The target is an RNase III domain-containing protein from the fungus Lachnellula, and the sequence used here may be only one domain of it. The site is a largely helical surface, interrupted by a short loop, where hydrophobic side chains lie among polar and charged ones.

Target sequence: MMVKSKAVVVPEVEKIMNYRCKNPELCWEALQGKQPGKYPEGNKRLAMLGDKTMAHAQLKKWYVSGLNTEAGSQIVSSLGANWHLTMRGKQLGLDRLINPGPAQKGLVSDFLVADTMEALVGAVEMDGATKEELEEVMERLGVL

Starting design, a 64-residue minibinder: SARPGETKDEARARVRRMKRRIAKKHGKGSKDYKFFAKTLKQAEEKDNKPAFNFLATYGDFLLQ

In silico complex, binder last:
Amino acid sequence: MMVKSKAVVVPEVEKIMNYRCKNPELCWEALQGKQPGKYPEGNKRLAMLGDKTMAHAQLKKWYVSGLNTEAGSQIVSSLGANWHLTMRGKQLGLDRLINPGPAQKGLVSDFLVADTMEALVGAVEMDGATKEELEEVMERLGVL
Amino acid sequence: SARPGETKDEARARVRRMKRRIAKKHGKGSKDYKFFAKTLKQAEEKDNKPAFNFLATYGDFLLQ
Repeated sequence: MMVKSKAVVVPEVEKIMNYRCKNPELCWEALQGKQPGKYPEGNKRLAMLGDKTMAHAQLKKWYVSGLNTEAGSQIVSSLGANWHLTMRGKQLGLDRLINPGPAQKGLVSDFLVADTMEALVGAVEMDGATKEELEEVMERLGVL
Repeated sequence: SARPGETKDEARARVRRMKRRIAKKHGKGSKDYKFFAKTLKQAEEKDNKPAFNFLATYGDFLLQ
């Protein structure tokens, strides 16, 4: 499968998110699997950030509900589960937009789809999105 | 999740329908159903709008 260019891919992802990146390099980074050069760990740094961003937003909504901590744990573990993130990412068509890196020989693994979902959240946050914009992206991705 | 133009009663009716759909998809013996049903009962008893909003989000997840 041919690797698509940043100029093609970033606008397609922005349409999926309904969010326009001020720094499109962040969105591009979010779509990268492990590779030599600029992104040696691919999108994992953004994914690490995005995982916590998602959990924080999920817990704030839970806190207002007054439900116990078991409920809070349940919503975070459910919406952040790799199988859920993978399923949503494929439904959104992200698997066709990801650059998997040379070691994957063109295959986009389920784990990379899940990481990309988290990395997009991290990218939007680092791009300086408002709270409302970030929550809308997370809702559109199915993680809030 | 709240939907545009949906009244409070309509949103709650939708959550109650989710409970039936979760029972069908996951079974009444499942942990997911039992948690949803218990939480809904509590939300009804206390008229707890934020808990209904939580259930709408969780129900959407369970019904994917």

All structures and binding outcomes here are computed, and none has been measured.

At the start, the binder's third helix supplies most of the interface. Its Pro50 rests on target Val64 and Ser65, Ala51 on Leu67, and Phe54 on Trp62, Leu67, Ala71 and Ile75. Further along, Tyr58 meets target Gln74 and Ile75, and Phe61 covers Ser78, Leu79, Trp83 and His84. From the second helix, Phe35 and Thr39 touch target Ala71 and Leu67. Every mutation is in the binder, and each variant is built on and compared with the current lead, initially this starting design.

The first variant changes phenylalanine 35 to histidine and tyrosine 58 to arginine. Predicted binding is essentially unchanged. His35 lies against target Glu70 and Gln74 instead of Ala71. Arg58 keeps the tyrosine's contact with target Ile75, as its long aliphatic stem allows, and hydrogen bonds to Ser78 in place of Gln74. Binder Gln42 picks up the target loop at Leu67 and Asn68, while Asn48 loses its hydrogen bond to the backbone of target Ser65. Gains and losses appear to cancel, and the starting design stays.

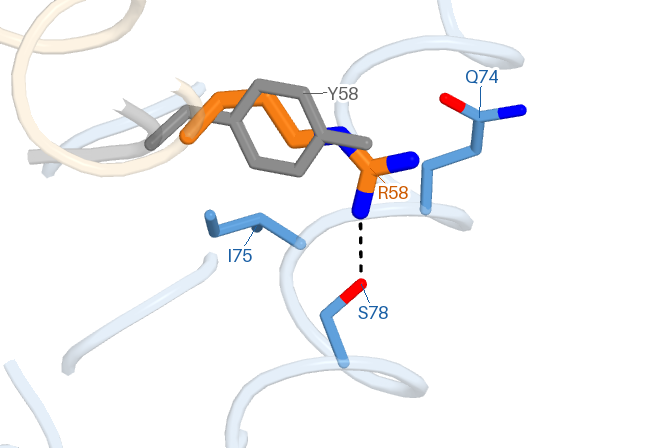
Tyrosine 58 to arginine beside target Gln74, Ile75 and Ser78, with the old side chain in gray, the new one in orange and target residues in blue. Dashes in these pictures mark polar contacts in a single prediction; a bond that most other predictions lack is treated as absent in the text.

Phenylalanine 35 to leucine, with alanine 51 to arginine, gives a poorer predicted binder. The model no longer places it with confidence, so there are no new contacts to read. Phe35 had touched target Ala71, and Ala51 had sat against Leu67. A long, charged arginine may fit badly against that leucine, though either mutation could be responsible.

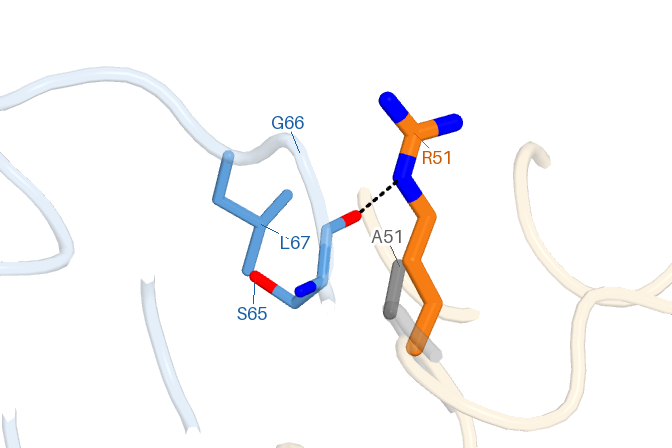
Alanine 51 to arginine, with target Ser65, Gly66 and Leu67.

Next come serine 1 to alanine and threonine 57 to valine. This variant is less likely to bind, by the model, and has no reliable pose. In the current lead, Ser1 only grazes target Leu144, and Thr57 grazes Ile75, Leu79 and Leu144. Both mutations remove a hydroxyl, and valine would seem suited to such hydrophobic neighbors, so the contacts do not explain the loss.

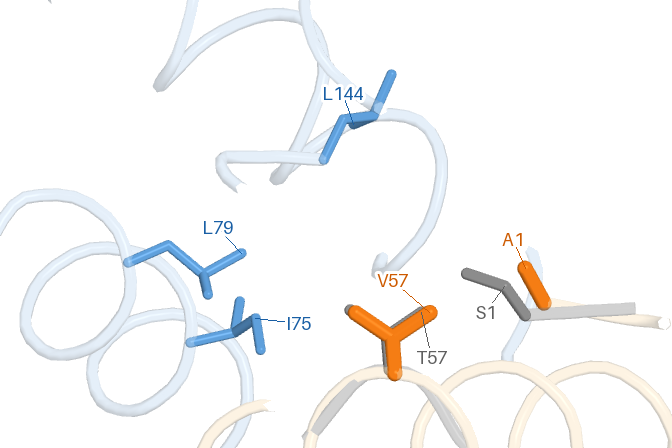
Threonine 57 to valine and serine 1 to alanine, overlaid on the earlier design's pose, with target Ile75, Leu79 and Leu144.

With alanine 51 to leucine and tyrosine 58 to histidine, predicted binding is weaker. The binder's placement again becomes uncertain. Leucine adds bulk where a methyl group met target Leu67. Histidine is shorter than tyrosine and may be unable to both cover target Ile75 and hydrogen bond to Gln74.

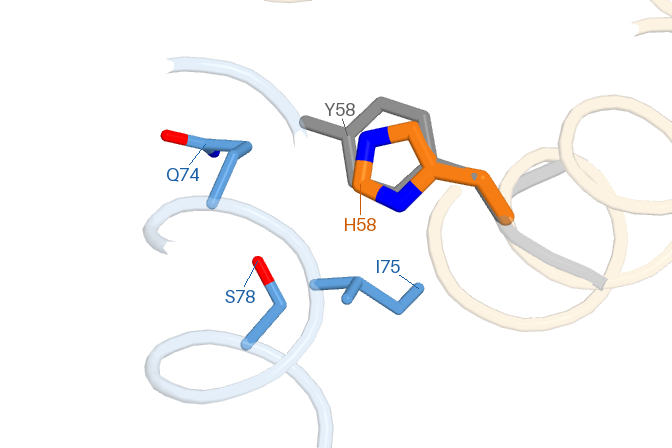
Tyrosine 58 to histidine, overlaid on the earlier design's pose, with target Gln74, Ile75 and Ser78.

A variant carrying aspartate 32 to tyrosine and alanine 51 to valine scores below the current lead in the prediction. It yields no dependable complex. Asp32 had only brushed target Gln74, so little direct contact is at stake there, although a large ring needs room. Valine branches close to the backbone, which suits a helix less well than alanine and could crowd target Leu67.

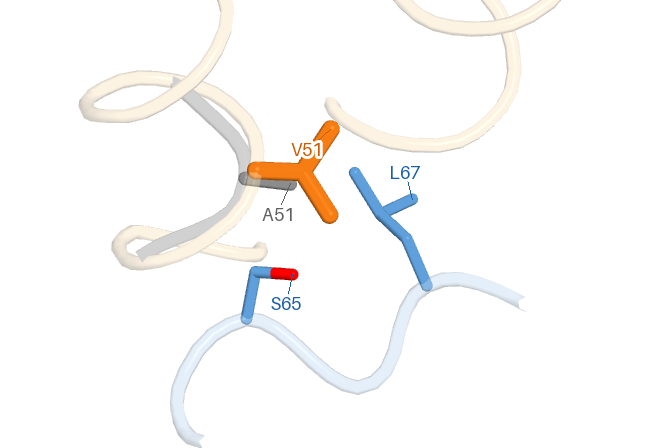
Alanine 51 to valine, overlaid on the earlier design's pose, with target Ser65 and Leu67.

Changing alanine 51 to glycine and tyrosine 58 to aspartate reduces predicted binding. No pose is trustworthy. Glycine removes the methyl that touched target Leu67 and tends to loosen helices, while aspartate puts a short, charged group where a ring covered Ile75. Both larger and smaller replacements for Ala51 have now accompanied losses. That suggests a snug fit for alanine, but each came with a second mutation.

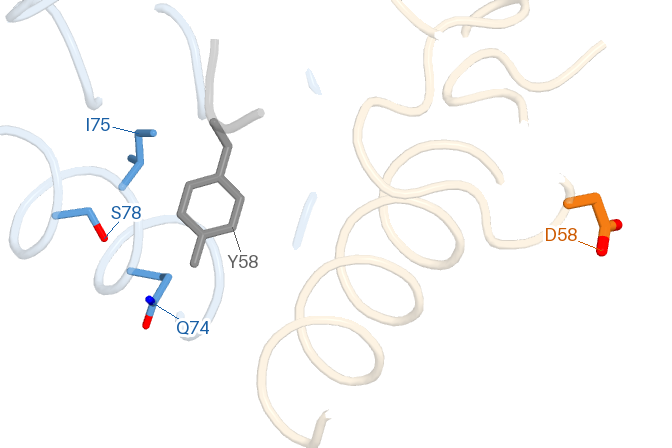
Tyrosine 58 to aspartate, overlaid on the earlier design's pose, with target Gln74, Ile75 and Ser78.

Serine 1 to isoleucine, paired with phenylalanine 61 to asparagine, makes a poorer predicted binder. The model cannot settle on a position for it. Ser1 had little contact with target Leu144, whereas Phe61 spread across Ser78, Leu79, Trp83 and His84. A small amide cannot cover that patch as an aromatic ring does, making it the likelier cause, although the earlier variant altering Ser1 also fell back.

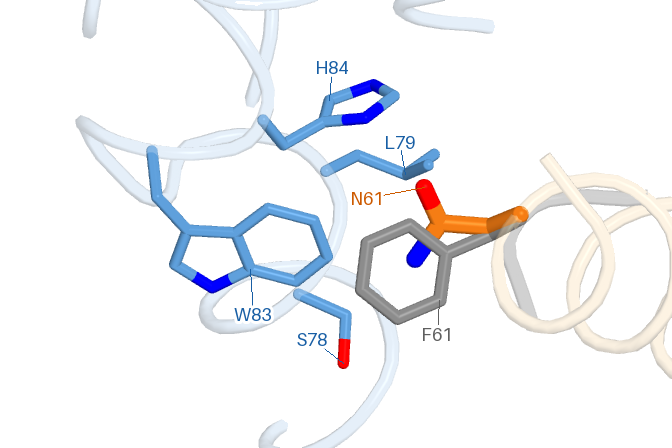
Phenylalanine 61 to asparagine, overlaid on the earlier design's pose, with target Ser78, Leu79, Trp83 and His84.

The next variant takes arginine 16 to lysine and phenylalanine 54 to serine. Predicted binding is improved, and it becomes the current lead with both mutations. Position 16, in the first helix, has no consistent target contact with either side chain. Ser54 only skims target Lys61, Trp62, Ser65, Leu67 and Ile75, giving up the ring's close packing, and binder Tyr58 loses Ile75. Meanwhile the second helix engages further: Phe35 adds target Glu70 and Gln74, and Lys38 forms a salt bridge with Glu70. Those gains may outweigh the lost packing, but neither mutation can be credited alone.

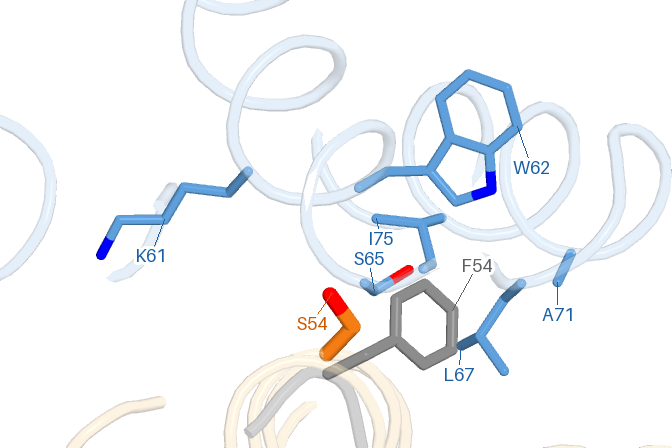
Phenylalanine 54 to serine, with target Lys61, Trp62, Ser65, Leu67, Ala71 and Ile75.

When lysine 46 goes to histidine and leucine 55 to lysine, the variant is far less likely to bind, by the model. It has no convincing pose. Lys46 had lain against target Gly66, which a shorter, stiffer histidine may not reach. Leu55 had only light contact with target Leu67, so a charge there might disturb the binder's own helix packing as much as the interface.

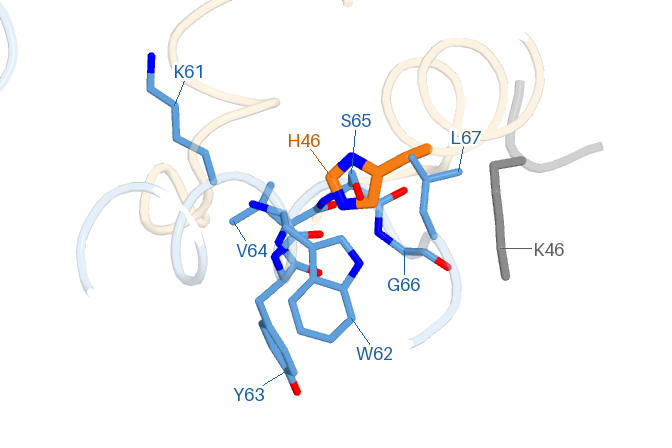
Lysine 46 to histidine, overlaid on the earlier design's pose, with target Lys61, Trp62, Tyr63, Val64, Ser65, Gly66 and Leu67.

Phenylalanine 35 to leucine returns, this time with proline 50 to serine, and predicted binding is weaker. Leu35 keeps target Glu70 and Gln74 but misses Ala71. Ser50 keeps target Val64 but loses Ser65. Each mutation gives up a ring and some contact, so the loss plausibly reflects thinner packing at one or both positions.

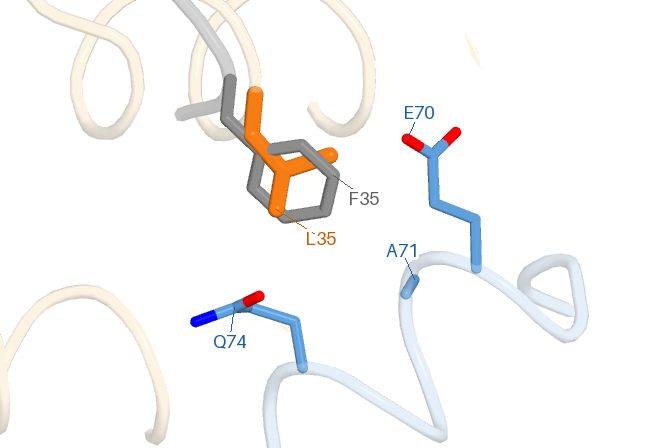
Phenylalanine 35 to leucine, with target Glu70, Ala71 and Gln74.

Lysine 24 to arginine, together with serine 54 to phenylalanine, produces a much better predicted binder. Both mutations pass into the new current lead. Position 24 stays out of regular contact with the target. The restored Phe54 presses on target Lys61, Trp62 and Ile75, which serine only skimmed. Binder Tyr58 regains Ile75 while releasing Gln74, and Ala51 adds Ser65. Refilling this hydrophobic patch is a natural explanation, and it suggests the serine itself was not behind the earlier gain. Yet this design differs from the start only at positions 16 and 24, and direct contacts do not explain why those swaps leave it so far ahead.

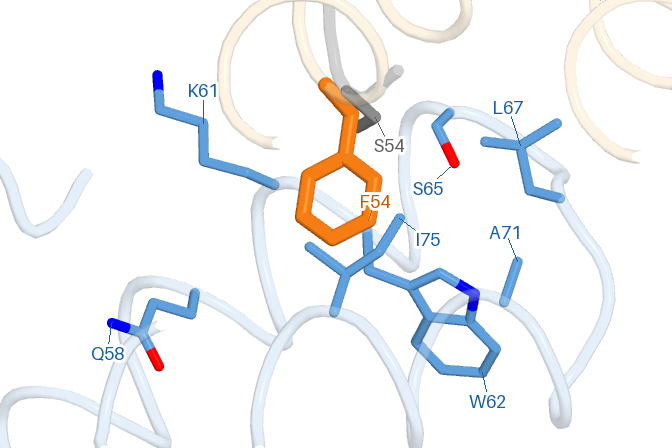
Serine 54 to phenylalanine, with target Gln58, Lys61, Trp62, Ser65, Leu67, Ala71 and Ile75.

With alanine 2 to serine and aspartate 60 to lysine, predicted binding stays about level. Ser2 comes just within reach of target Glu139, and position 60 has no lasting target contact with either charge. Binder Phe54 adds target Ser65, while Ser1 loses a hydrogen bond to the backbone of Leu144. These look like peripheral trades, and neither mutation is kept.

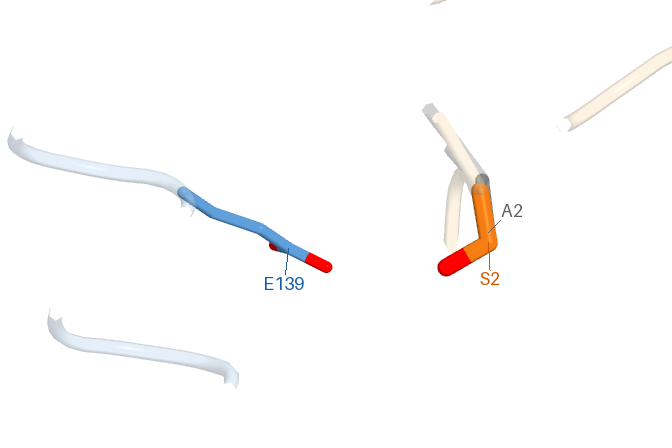
Alanine 2 to serine, with target Glu139.

Alanine 2 to serine is then combined with alanine 13 to glutamate. The prediction shows no real change, and the current lead stands. Ser2 again makes only glancing contact with target Glu139, and Glu13, like the alanine before it, has no persistent partner on the target. These positions seem to contribute little to the interface.

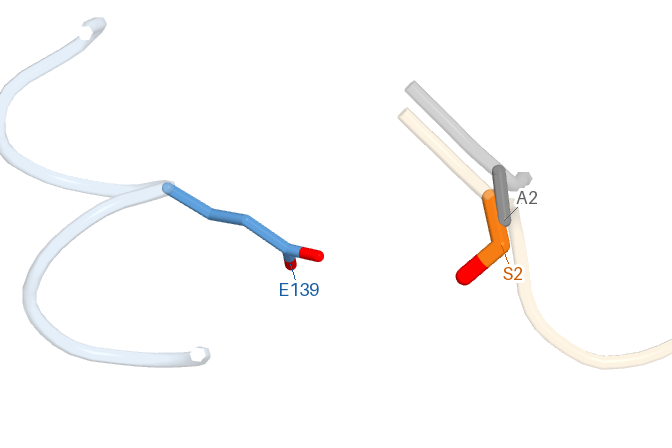
Alanine 2 to serine in this second pairing, with target Glu139.

A variant with asparagine 48 to isoleucine and glutamine 64 to leucine scores above the current lead in the prediction and replaces it. Ile48 brushes target Val64 and Ser65 just as lightly as the asparagine did. At the binder's C-terminus, Leu64 keeps target Met87 and adds Arg88. Leucine suits methionine and the aliphatic part of arginine, so it offers the more visible explanation, though the two mutations are not tested apart. Contact with target Ser65 also passes from binder Ala51 to Phe54.

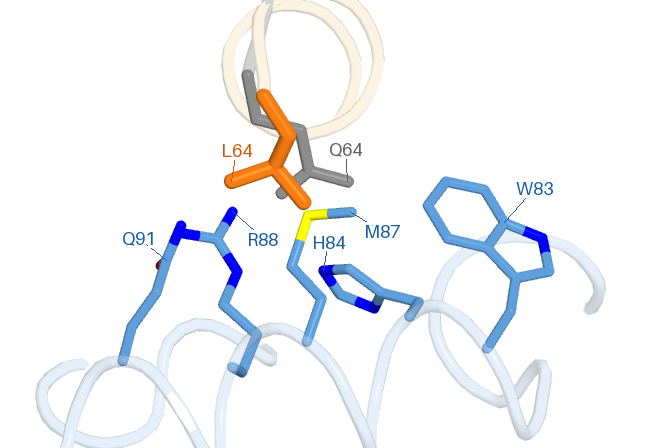
Glutamine 64 to leucine, with target Trp83, His84, Met87, Arg88 and Gln91.

Glutamine 42 to lysine, with proline 50 to arginine, sharply reduces predicted binding. The model loses confidence in the complex. Gln42 had lain against target Leu67 and Asn68 and hydrogen bonded to the Asn68 backbone, a role its neutral amide fills well and lysine may not. Arginine also replaces the compact proline against target Val64, at the start of the third helix. Either could unseat the binder from this end of the site.

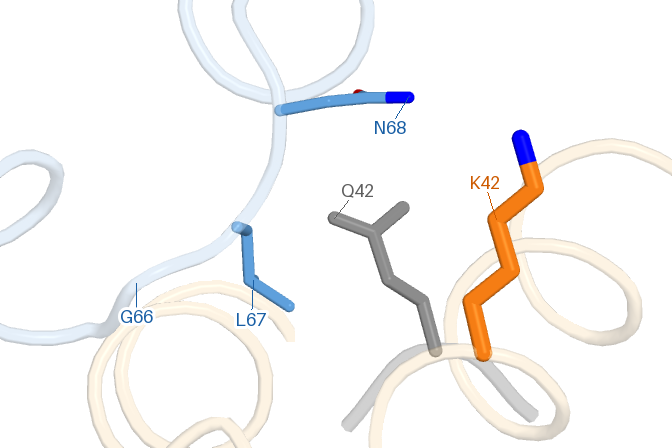
Glutamine 42 to lysine, overlaid on the earlier design's pose, with target Gly66, Leu67 and Asn68.

Glutamine 42 to histidine and tyrosine 58 to histidine give a poorer predicted binder. His42 only grazes target Leu67 and Asn68, and the backbone hydrogen bond is gone. His58 still touches target Ile75, while binder Phe35 shifts from Glu70 toward Ile75. The weakened hold on the loop is the clearest change, but histidine at 58 has accompanied a loss before and may share the responsibility.

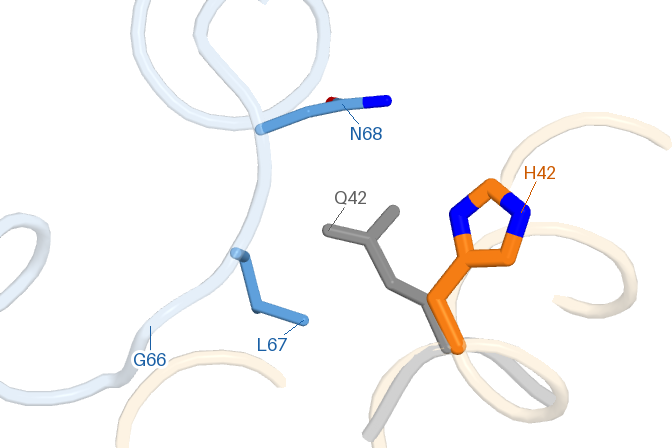
Glutamine 42 to histidine, with target Gly66, Leu67 and Asn68.

The best design overall carries arginine 16 to lysine, lysine 24 to arginine, asparagine 48 to isoleucine and glutamine 64 to leucine, with Phe54 as it began. It is a far better predicted binder than the start, and its interface is modelled with confidence.

Final sequence: SARPGETKDEARARVKRMKRRIARKHGKGSKDYKFFAKTLKQAEEKDIKPAFNFLATYGDFLLL

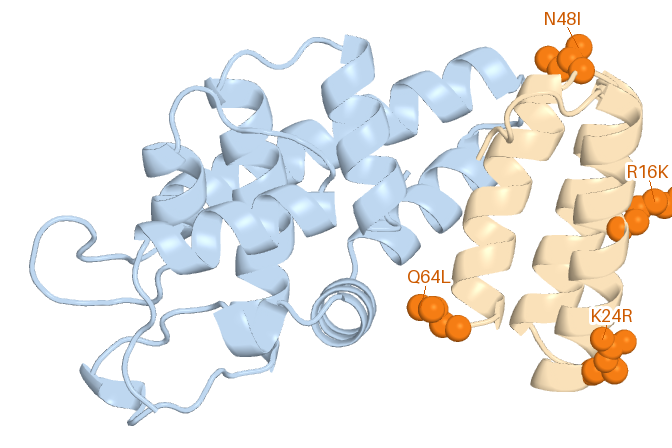
The whole final complex, with the target in pale blue, the binder in pale orange and side chains that differ from the start as orange spheres.

Against this target, the predictions favor a row of aromatic side chains on the binder's third helix: Phe54 on target Lys61, Trp62, Ser65 and Ile75, Tyr58 on Ile75, and Phe61 on Ser78, Trp83 and His84. Binder Thr57 sits alongside on target Leu79 and Leu144, and a hydrophobic residue at 64 extends the row to Met87 and Arg88. From the second helix, they favor the ring of Phe35 over target Glu70, Ala71 and Gln74, and the positive charge of Lys38 beside Glu70. Around the target loop, they favor the amide of Gln42 at the Asn68 backbone, the long Lys46 over Gly66, and compact Pro50 and Ala51 against Val64 and Leu67.

Since mutations came in pairs, the cautions are inferences. The predictions argue against replacing binder Gln42, Pro50 or Ala51, placing short polar side chains at 58 or 61, using leucine at 35, or combining histidine at 46 with lysine at 55. A long arginine appears tolerated at 58, and positions 2, 13 and 60 accept the mutations tried with little predicted effect.